Scientist: How does a nanobody grip a patch of strands and loops where methionines and valines lie among charged side chains and polar backbone groups? That is the problem posed by this RND transporter from Betaproteobacteria, or possibly one domain of it.

The target sequence is: MKKSPMTALLLAAATTLAGAQPLIDGEVRKVDAAQNKITLKHGEIAHLDMPPMSMVFQVKDPALLAKVKAGDKVRFSVDRIDGVYTVTAIELAK

The starting nanobody is: EVQLVESGGGLVQPGGSLRLSCAASRFTSSFPFMYWVRQAPGKGLEWVSEIDLDGDSIKYPDSVKGRFTISRDNAKNTLYLQMNSLRPEDTAVYYCAANGELRRGGRYRFKFYRGQGTLVTVSS

Predicted complex (target, then binder):
Amino acid sequence: MKKSPMTALLLAAATTLAGAQPLIDGEVRKVDAAQNKITLKHGEIAHLDMPPMSMVFQVKDPALLAKVKAGDKVRFSVDRIDGVYTVTAIELAK
Amino acid sequence: EVQLVESGGGLVQPGGSLRLSCAASRFTSSFPFMYWVRQAPGKGLEWVSEIDLDGDSIKYPDSVKGRFTISRDNAKNTLYLQMNSLRPEDTAVYYCAANGELRRGGRYRFKFYRGQGTLVTVSS
Repeated sequence: MKKSPMTALLLAAATTLAGAQPLIDGEVRKVDAAQNKITLKHGEIAHLDMPPMSMVFQVKDPALLAKVKAGDKVRFSVDRIDGVYTVTAIELAK
Repeated sequence: EVQLVESGGGLVQPGGSLRLSCAASRFTSSFPFMYWVRQAPGKGLEWVSEIDLDGDSIKYPDSVKGRFTISRDNAKNTLYLQMNSLRPEDTAVYYCAANGELRRGGRYRFKFYRGQGTLVTVSS
């Protein structure tokens, strides 16, 4: 895992691409802090080929679960981490 | 690894019925949710049914409600979709899907699994 001296090359493009995960609209159906998981009724997740549906997700940071409760409308980011669909960010929506 | 294999697709006339089956290679009681999703030619994926572990929560979109019935037999590791009153717009590849997995030592990791699909064609 050798990284080239990329300071000159990384100035603008690569970091912005790495952060470009879409926010998905959703509604919290259930929070299970004990098992670090959340059930979301979510909109389409195009980058993972998932239609609108309800799914159980692992949560990357347990602190994210403290911000939401069942019934909340949310916007969230999700990725496939080691084969596990994992919520990486979540925020309340209006 | 979990494998899902769908069967029961085919050609049927409008108004007809088909029953789809999905065989899971592992104990389906490890899946808190199982689903049927479909993809019509040239379209995106559409969710068509959801069932929880015990069958206590079963959901359908309006497009199929009253015509499709999902069920699961956890002892046989099998998911079913009974499709009645079929219409041409139901023509699609139907996929079985599952969310969840029980790992070693009782540690539980949530994954999403989808089978290869079975083609349903509704045409005169």

Colleague: Every structure and change in binding here is a prediction, not a measurement. Numbering runs sequentially along each chain, without an antibody scheme. Each trial is compared with the parent, the best design so far.

Scientist: What does N99->F + K111->Y do in the binder's CDR3 loop?

Colleague: The starting design has no reliable placement on the target, so neither old residue has assignable contacts. The variant comes out behind in the prediction. It too lacks a clear placement, leaving the decline unexplained.

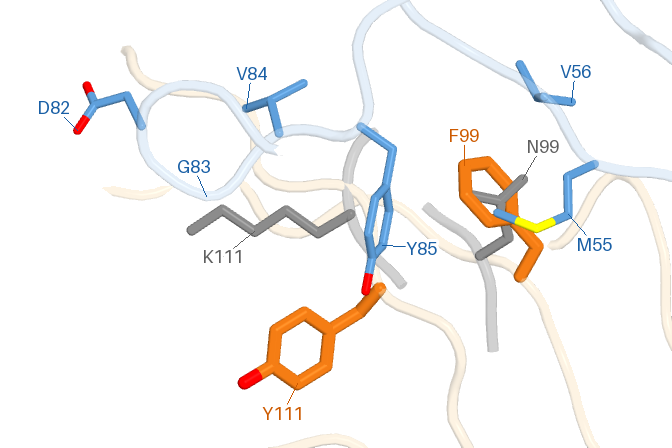
N99->F + K111->Y near target M55, V56 and G83, with old side chains gray, new ones orange and target residues blue. Throughout, dashed lines are the polar contacts of just the one model drawn; the description keeps to bonds found in a majority of the models.

Scientist: And Y108->N + F110->S, swapping two CDR3 rings for small polar groups?

Colleague: Again the old contacts are unknown. Predicted affinity is about level, the binding position stays uncertain, and the parent is kept.

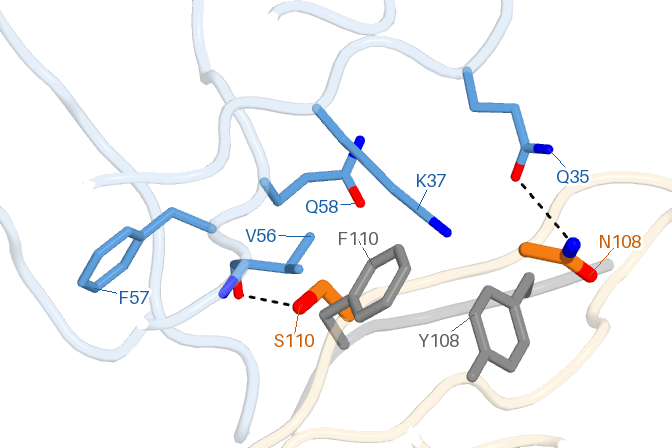
Y108->N + F110->S near target K37, V56 and Q58.

Scientist: What about N99->F + R109->G, in the same loop?

Colleague: Neither has a defined partner beforehand. The pair underperforms in silico, with no dependable structure to say why.

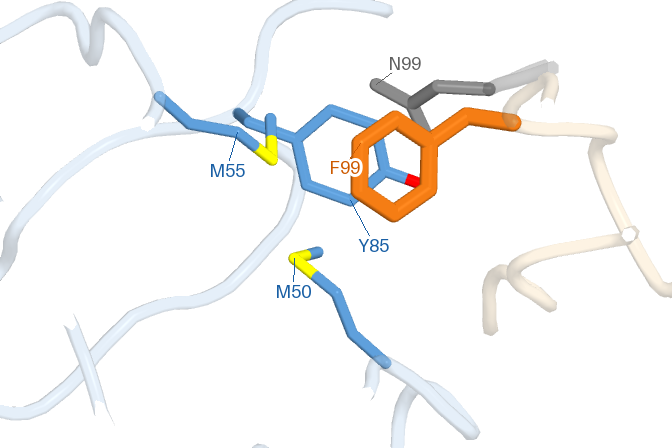
N99->F near target M50, M55 and Y85, with the parent overlaid on the variant's pose.

Scientist: Suppose CDR3 loses two positive charges, through R109->L + K111->T.

Colleague: The old contacts are undefined here too. This variant comes out ahead in the prediction and becomes the parent. A credible complex appears, with binder L109 against target V84 and binder T111 hydrogen bonding to the backbone of target G83. Shorter, uncharged side chains plausibly suit this stretch, though neither substitution is tested alone.

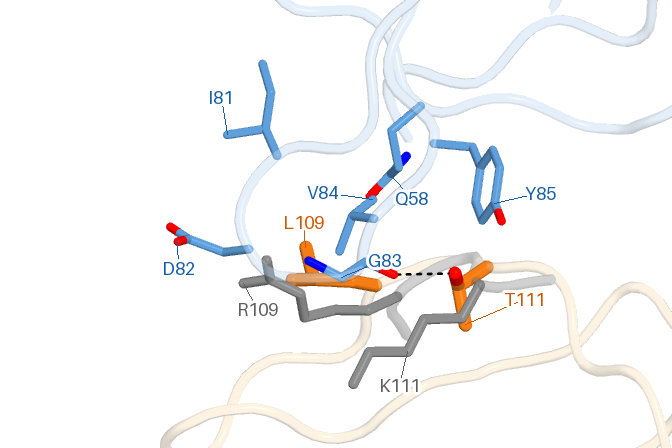
R109->L + K111->T beside target G83 and V84.

Scientist: What follows from L109->Y + F110->Q?

Colleague: Binder L109 rests on target V84, and binder F110 on target K37, V56 and Q58. Predicted affinity falls. The placement becomes uncertain, perhaps because tyrosine fits poorly against the valine or glutamine cannot replace the ring's packing.

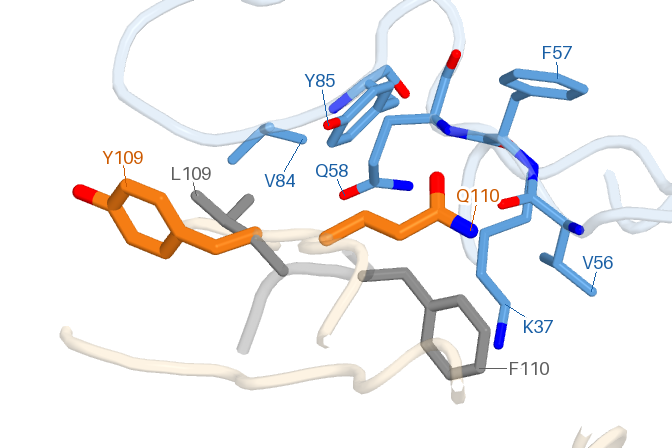
L109->Y + F110->Q overlaid on the parent's pose, near target K37, V56, Q58 and V84.

Scientist: How about Y35->L + N99->L, which involves CDR1?

Colleague: Binder Y35 lies against target M53 and S54, hydrogen bonding to the S54 backbone. Binder N99 contacts target M55 and V56, bonding to the V56 backbone. The modelled interface deteriorates sharply, and no reliable arrangement remains. Leucine's side chain can make neither bond and lacks tyrosine's broad ring, but this pair cannot show which loss matters.

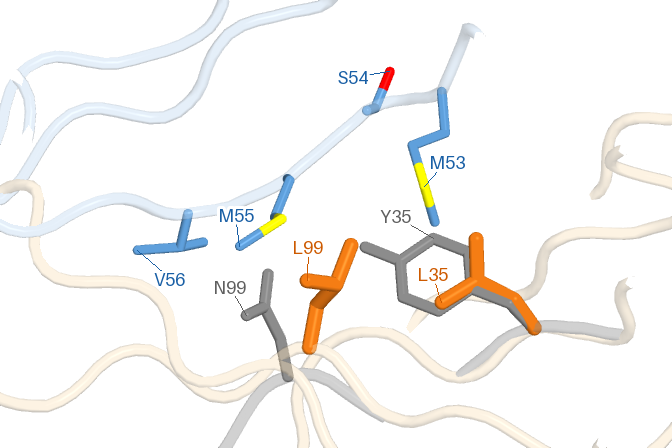
Y35->L + N99->L overlaid on the parent's pose, along target M53 to V56.

Scientist: What does F33->V + Y108->N give?

Colleague: In CDR1, F33 touches target T39 and V56, while Y108 in CDR3 only grazes target Q58. Predicted affinity rises greatly, and both substitutions are carried forward. Neither new residue keeps a consistent target contact. Elsewhere, binder R114 gains a hydrogen bond to the backbone of target D49, and binder W47 leaves target P51. Less bulk may let the loops settle better, but the contacts do not really explain so large a gain.

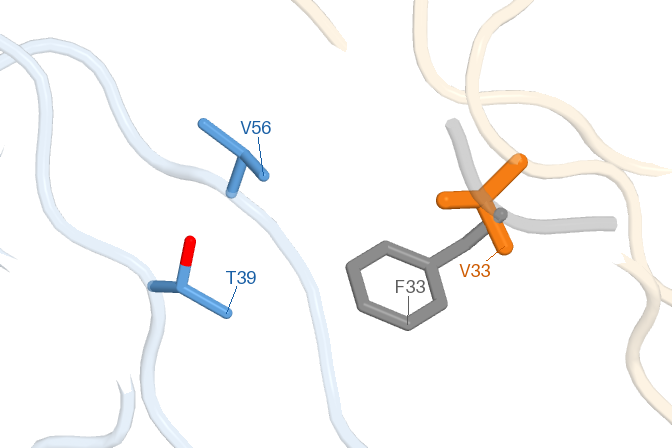
F33->V beside target T39 and V56.

Scientist: And Y35->E + E50->Y, across CDR1 and CDR2?

Colleague: Binder Y35 still meets target M53 and the S54 backbone, whereas binder E50 just brushes S54. The variant is far less likely to bind, by the model, and cannot be placed reliably. Glutamate is probably a poor replacement for a ring against methionine, although the new tyrosine could also crowd the site.

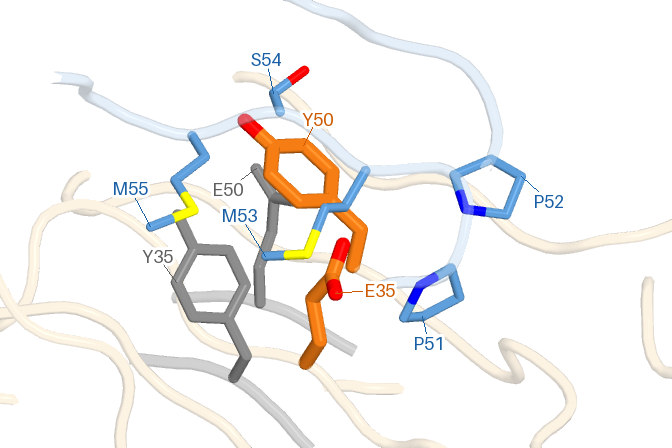
Y35->E + E50->Y near target P51, M53 and S54.

Scientist: Back in CDR3, what about F110->S + F112->Y?

Colleague: Binder F110 leans on target K37 and V56, with its backbone bonded to Q58. Binder F112 sits among target M50, M53, M55 and Y85. The modelled interface improves greatly, making this the parent.

Y112 keeps the same partners. S110 hydrogen bonds to the backbone of target V56, touches F57, retains the Q58 bond and pairs backbone to backbone with Y85. Binder E101 gains a salt bridge with target K37, and binder N99 and L102 gain packing on target M55 and G83 respectively, while the R114 bond disappears. A compact residue at 110 may let the loop lie closer to the target's strands, though Y112 could share the credit.

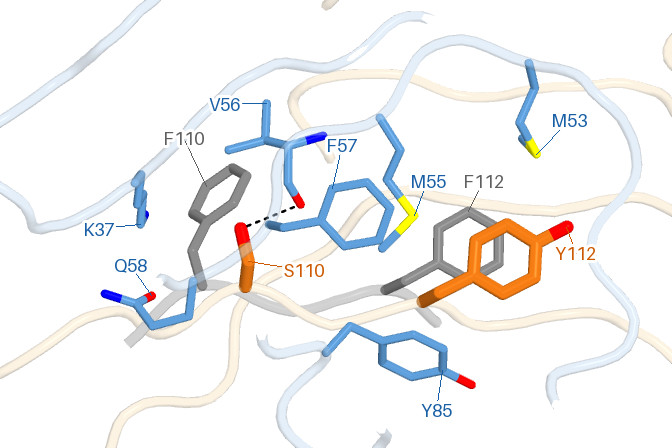
F110->S + F112->Y among target M53, M55, V56, F57 and Y85.

Scientist: How does E50->L + L102->S fare?

Colleague: Binder E50 has only a glancing contact with target S54, and binder L102 covers target G83. The pair comes out far behind in the prediction, with no settled placement. Serine may be too small to cover the glycine, or removing the glutamate may disturb the binder itself.

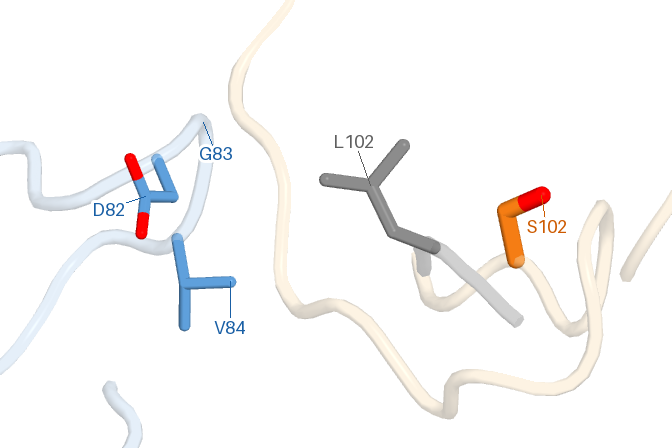
L102->S overlaid on the parent's pose, beside target D82, G83 and V84.

Scientist: What happens with N99->F + T111->E?

Colleague: Binder N99 fits against target M55 and V56, and binder T111 bonds to the backbone of target G83. Predicted affinity falls steeply, and the complex becomes ill defined. A ring may be too large at 99, while charged glutamate cannot donate a hydrogen bond as threonine can.

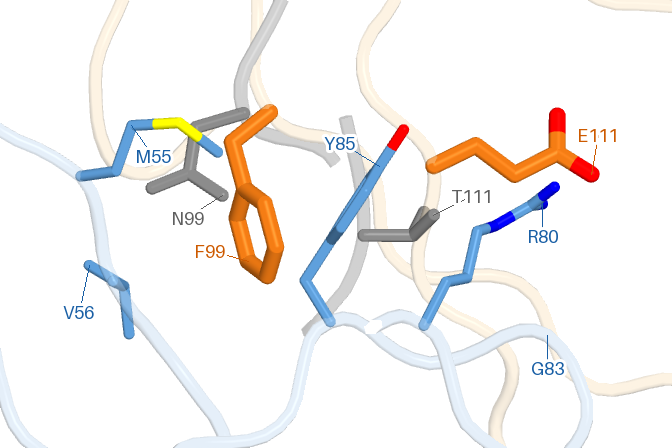
N99->F + T111->E near target M55, V56 and G83.

Scientist: And L102->N + Y112->L?

Colleague: These replace the binder's leucine on target G83 and its ring among target M50, M53, M55 and Y85. The variant underperforms badly in silico and has no trustworthy pose. Methionines pack well around aromatic faces, so losing the ring is a plausible cause, alongside the change at 102.

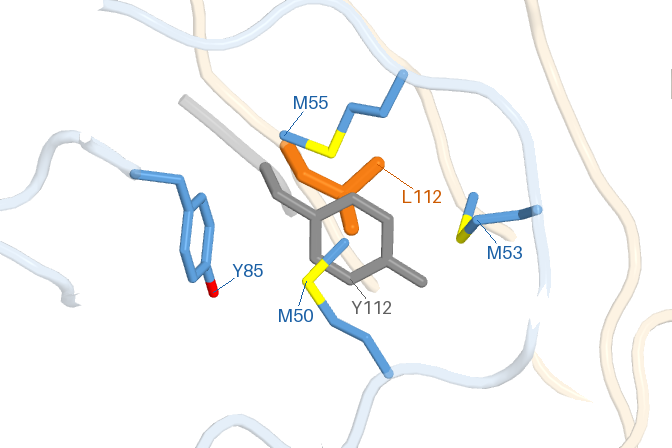
Y112->L with target M50, M53, M55 and Y85.

Scientist: What of R104->T + Y112->T?

Colleague: In CDR3, R104 lies against target D82 and hydrogen bonds to its backbone, while Y112 occupies the target's methionine cluster. By the model, binding is much less likely. No new contacts can be trusted, but threonine probably lacks both arginine's reach and tyrosine's packing surface.

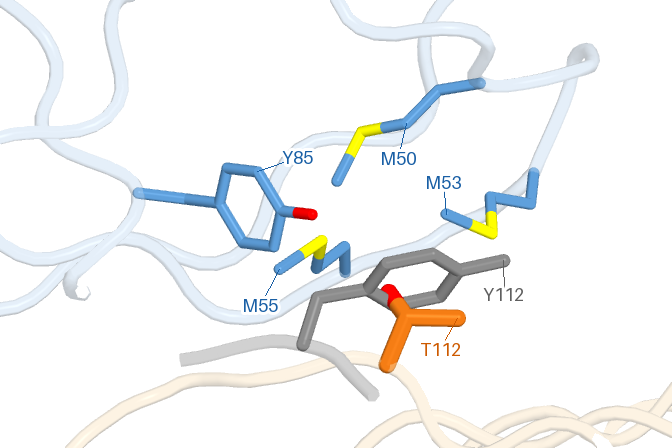
Y112->T with target M50, M53, M55 and Y85.

Scientist: Suppose the substitutions are N99->W + R104->H.

Colleague: Binder N99 and R104 bond to the target backbone at V56 and D82 respectively. The modelled interface deteriorates severely, leaving the nanobody's position unclear. Tryptophan may overfill the space by target M55 and V56, and histidine may fall short of D82.

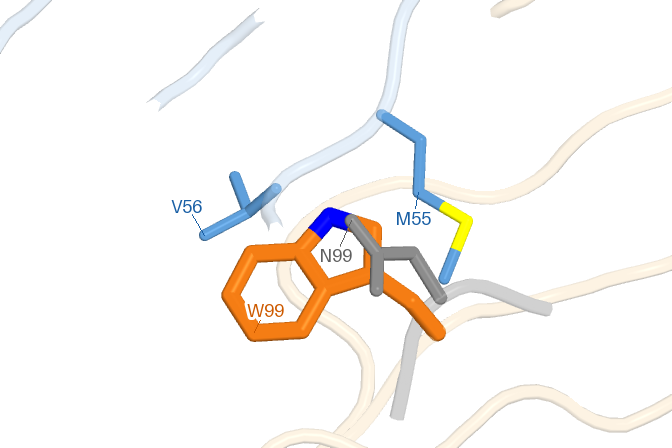
N99->W beside target M55 and V56.

Scientist: What does K59->Q + L102->P do?

Colleague: In CDR2, K59 sits near target R29, another positive charge, and in CDR3, L102 touches target G83. This design comes out far behind in the prediction. Neither replacement holds a steady contact. Binder V37 loses target P51, binder N99 loses its packing on target V56, and the R104 bond goes, although the R114 bond returns. Proline may reshape CDR3 enough to outweigh any relief of repulsion.

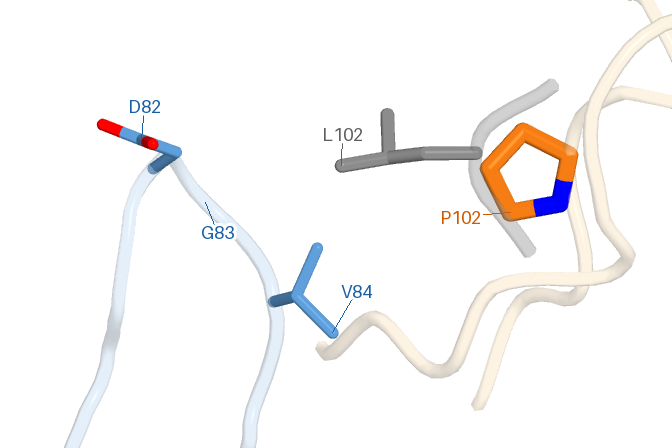
L102->P beside target D82, G83 and V84.

Scientist: How about R104->W + S110->D?

Colleague: Binder R104 holds target D82, and binder S110 nestles against target V56, F57, Q58 and Y85. There is a large fall in predicted affinity, and the pose is unresolved. Burying aspartate's charge against backbone could be costly, as could losing arginine's hydrogen bond.

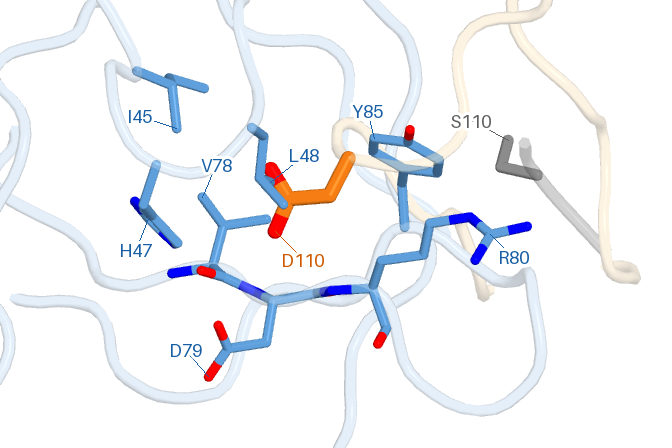
S110->D overlaid on the parent's pose, with target H47, D79, R80 and Y85.

Scientist: And N99->V + R104->Y?

Colleague: In the parent, N99 meets target M55 and V56, and R104 meets target D82. The pair underperforms heavily in silico, without a convincing placement. Valine branches close to the backbone and may fit awkwardly, but the missing arginine could equally be responsible.

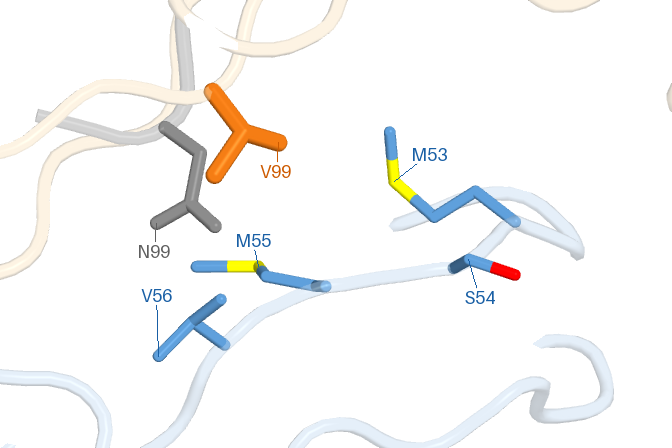
N99->V along target M53 to V56.

Scientist: What comes of N99->L + S110->P?

Colleague: Both binder side chains hydrogen bond to the backbone of target V56. Predicted affinity is essentially unchanged, so the parent stays. Both bonds vanish, yet L99 still packs against target M55 and V56, and P110 against V56, F57 and Q58, keeping the backbone pairing with Y85. Binder R107 gains a bond to the backbone of target Q35, while the E101 salt bridge is lost. Snug packing can apparently stand in for those polar contacts, at least in this combination.

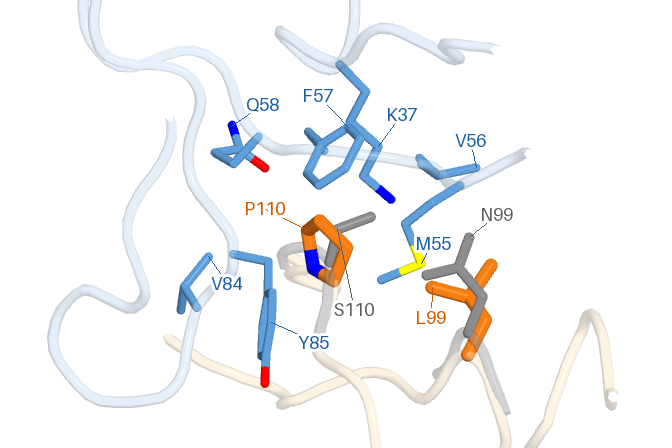
N99->L + S110->P among target M55, V56, F57, Q58 and Y85.

Scientist: What about L102->F + S110->R?

Colleague: Binder L102 rests on target G83, and binder S110 lies along target V56 to Q58 and Y85. The modelled interface deteriorates greatly. F102 finds no stable partner, R110 lands against the like charge of target R80, and binder N99 loses its packing on target V56. Arginine's length and charge probably both work against it, though F102 may contribute.

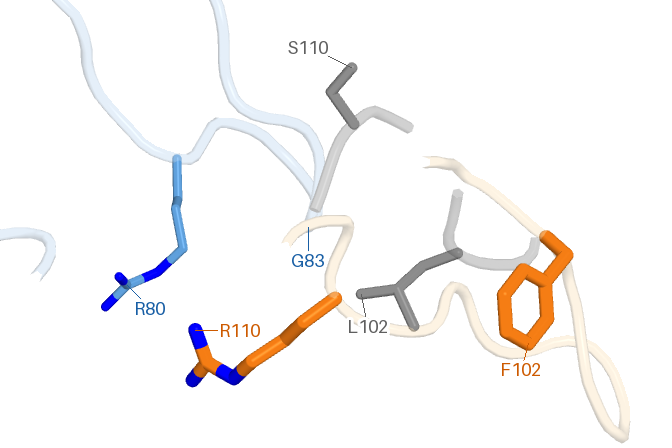
L102->F + S110->R near target R80 and G83, with the parent overlaid on the variant's pose.

Scientist: Which design is best overall?

Colleague: It carries F33->V + Y108->N + R109->L + F110->S + K111->T + F112->Y, and comes out far ahead of the start in the prediction, with a confidently modelled interface.

Its sequence is: EVQLVESGGGLVQPGGSLRLSCAASRFTSSFPVMYWVRQAPGKGLEWVSEIDLDGDSIKYPDSVKGRFTISRDNAKNTLYLQMNSLRPEDTAVYYCAANGELRRGGRNLSTYYRGQGTLVTVSS

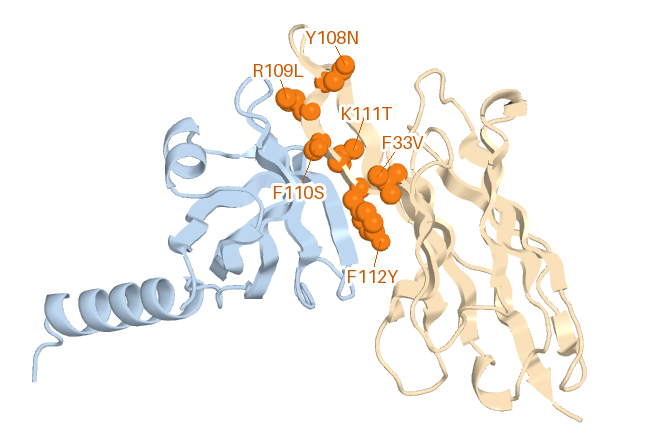
The whole final complex, with the target pale blue, the binder pale orange and side chains that differ from the start as orange spheres.

Scientist: So what does this target want from a binder?

Colleague: The predictions favor a CDR3 that lies close to the target's backbone, with nonpolar packing alongside. On the binder, that means leucine at 109 against target V84, threonine at 111 bonding to target G83, and an aromatic ring at 112 among the target's methionines. Position 110 suits a compact residue that allows backbone pairing with target Y85, and 99 a medium-sized one against target M55 and V56. Serine with asparagine, or proline with leucine, serve about equally.

Around that core, they favor keeping binder Y35 on target M53 and S54, L102 on target G83 and R104 on target D82, while framework V37, L45 and W47 cover the target's D49 to M53 stretch. They disfavor rings at 99, charges at 110 or 111, and removing the rings at 35 or 112, whereas smaller residues at 33 and 108 do better together. Because the substitutions come in pairs, each preference at a single position remains an inference.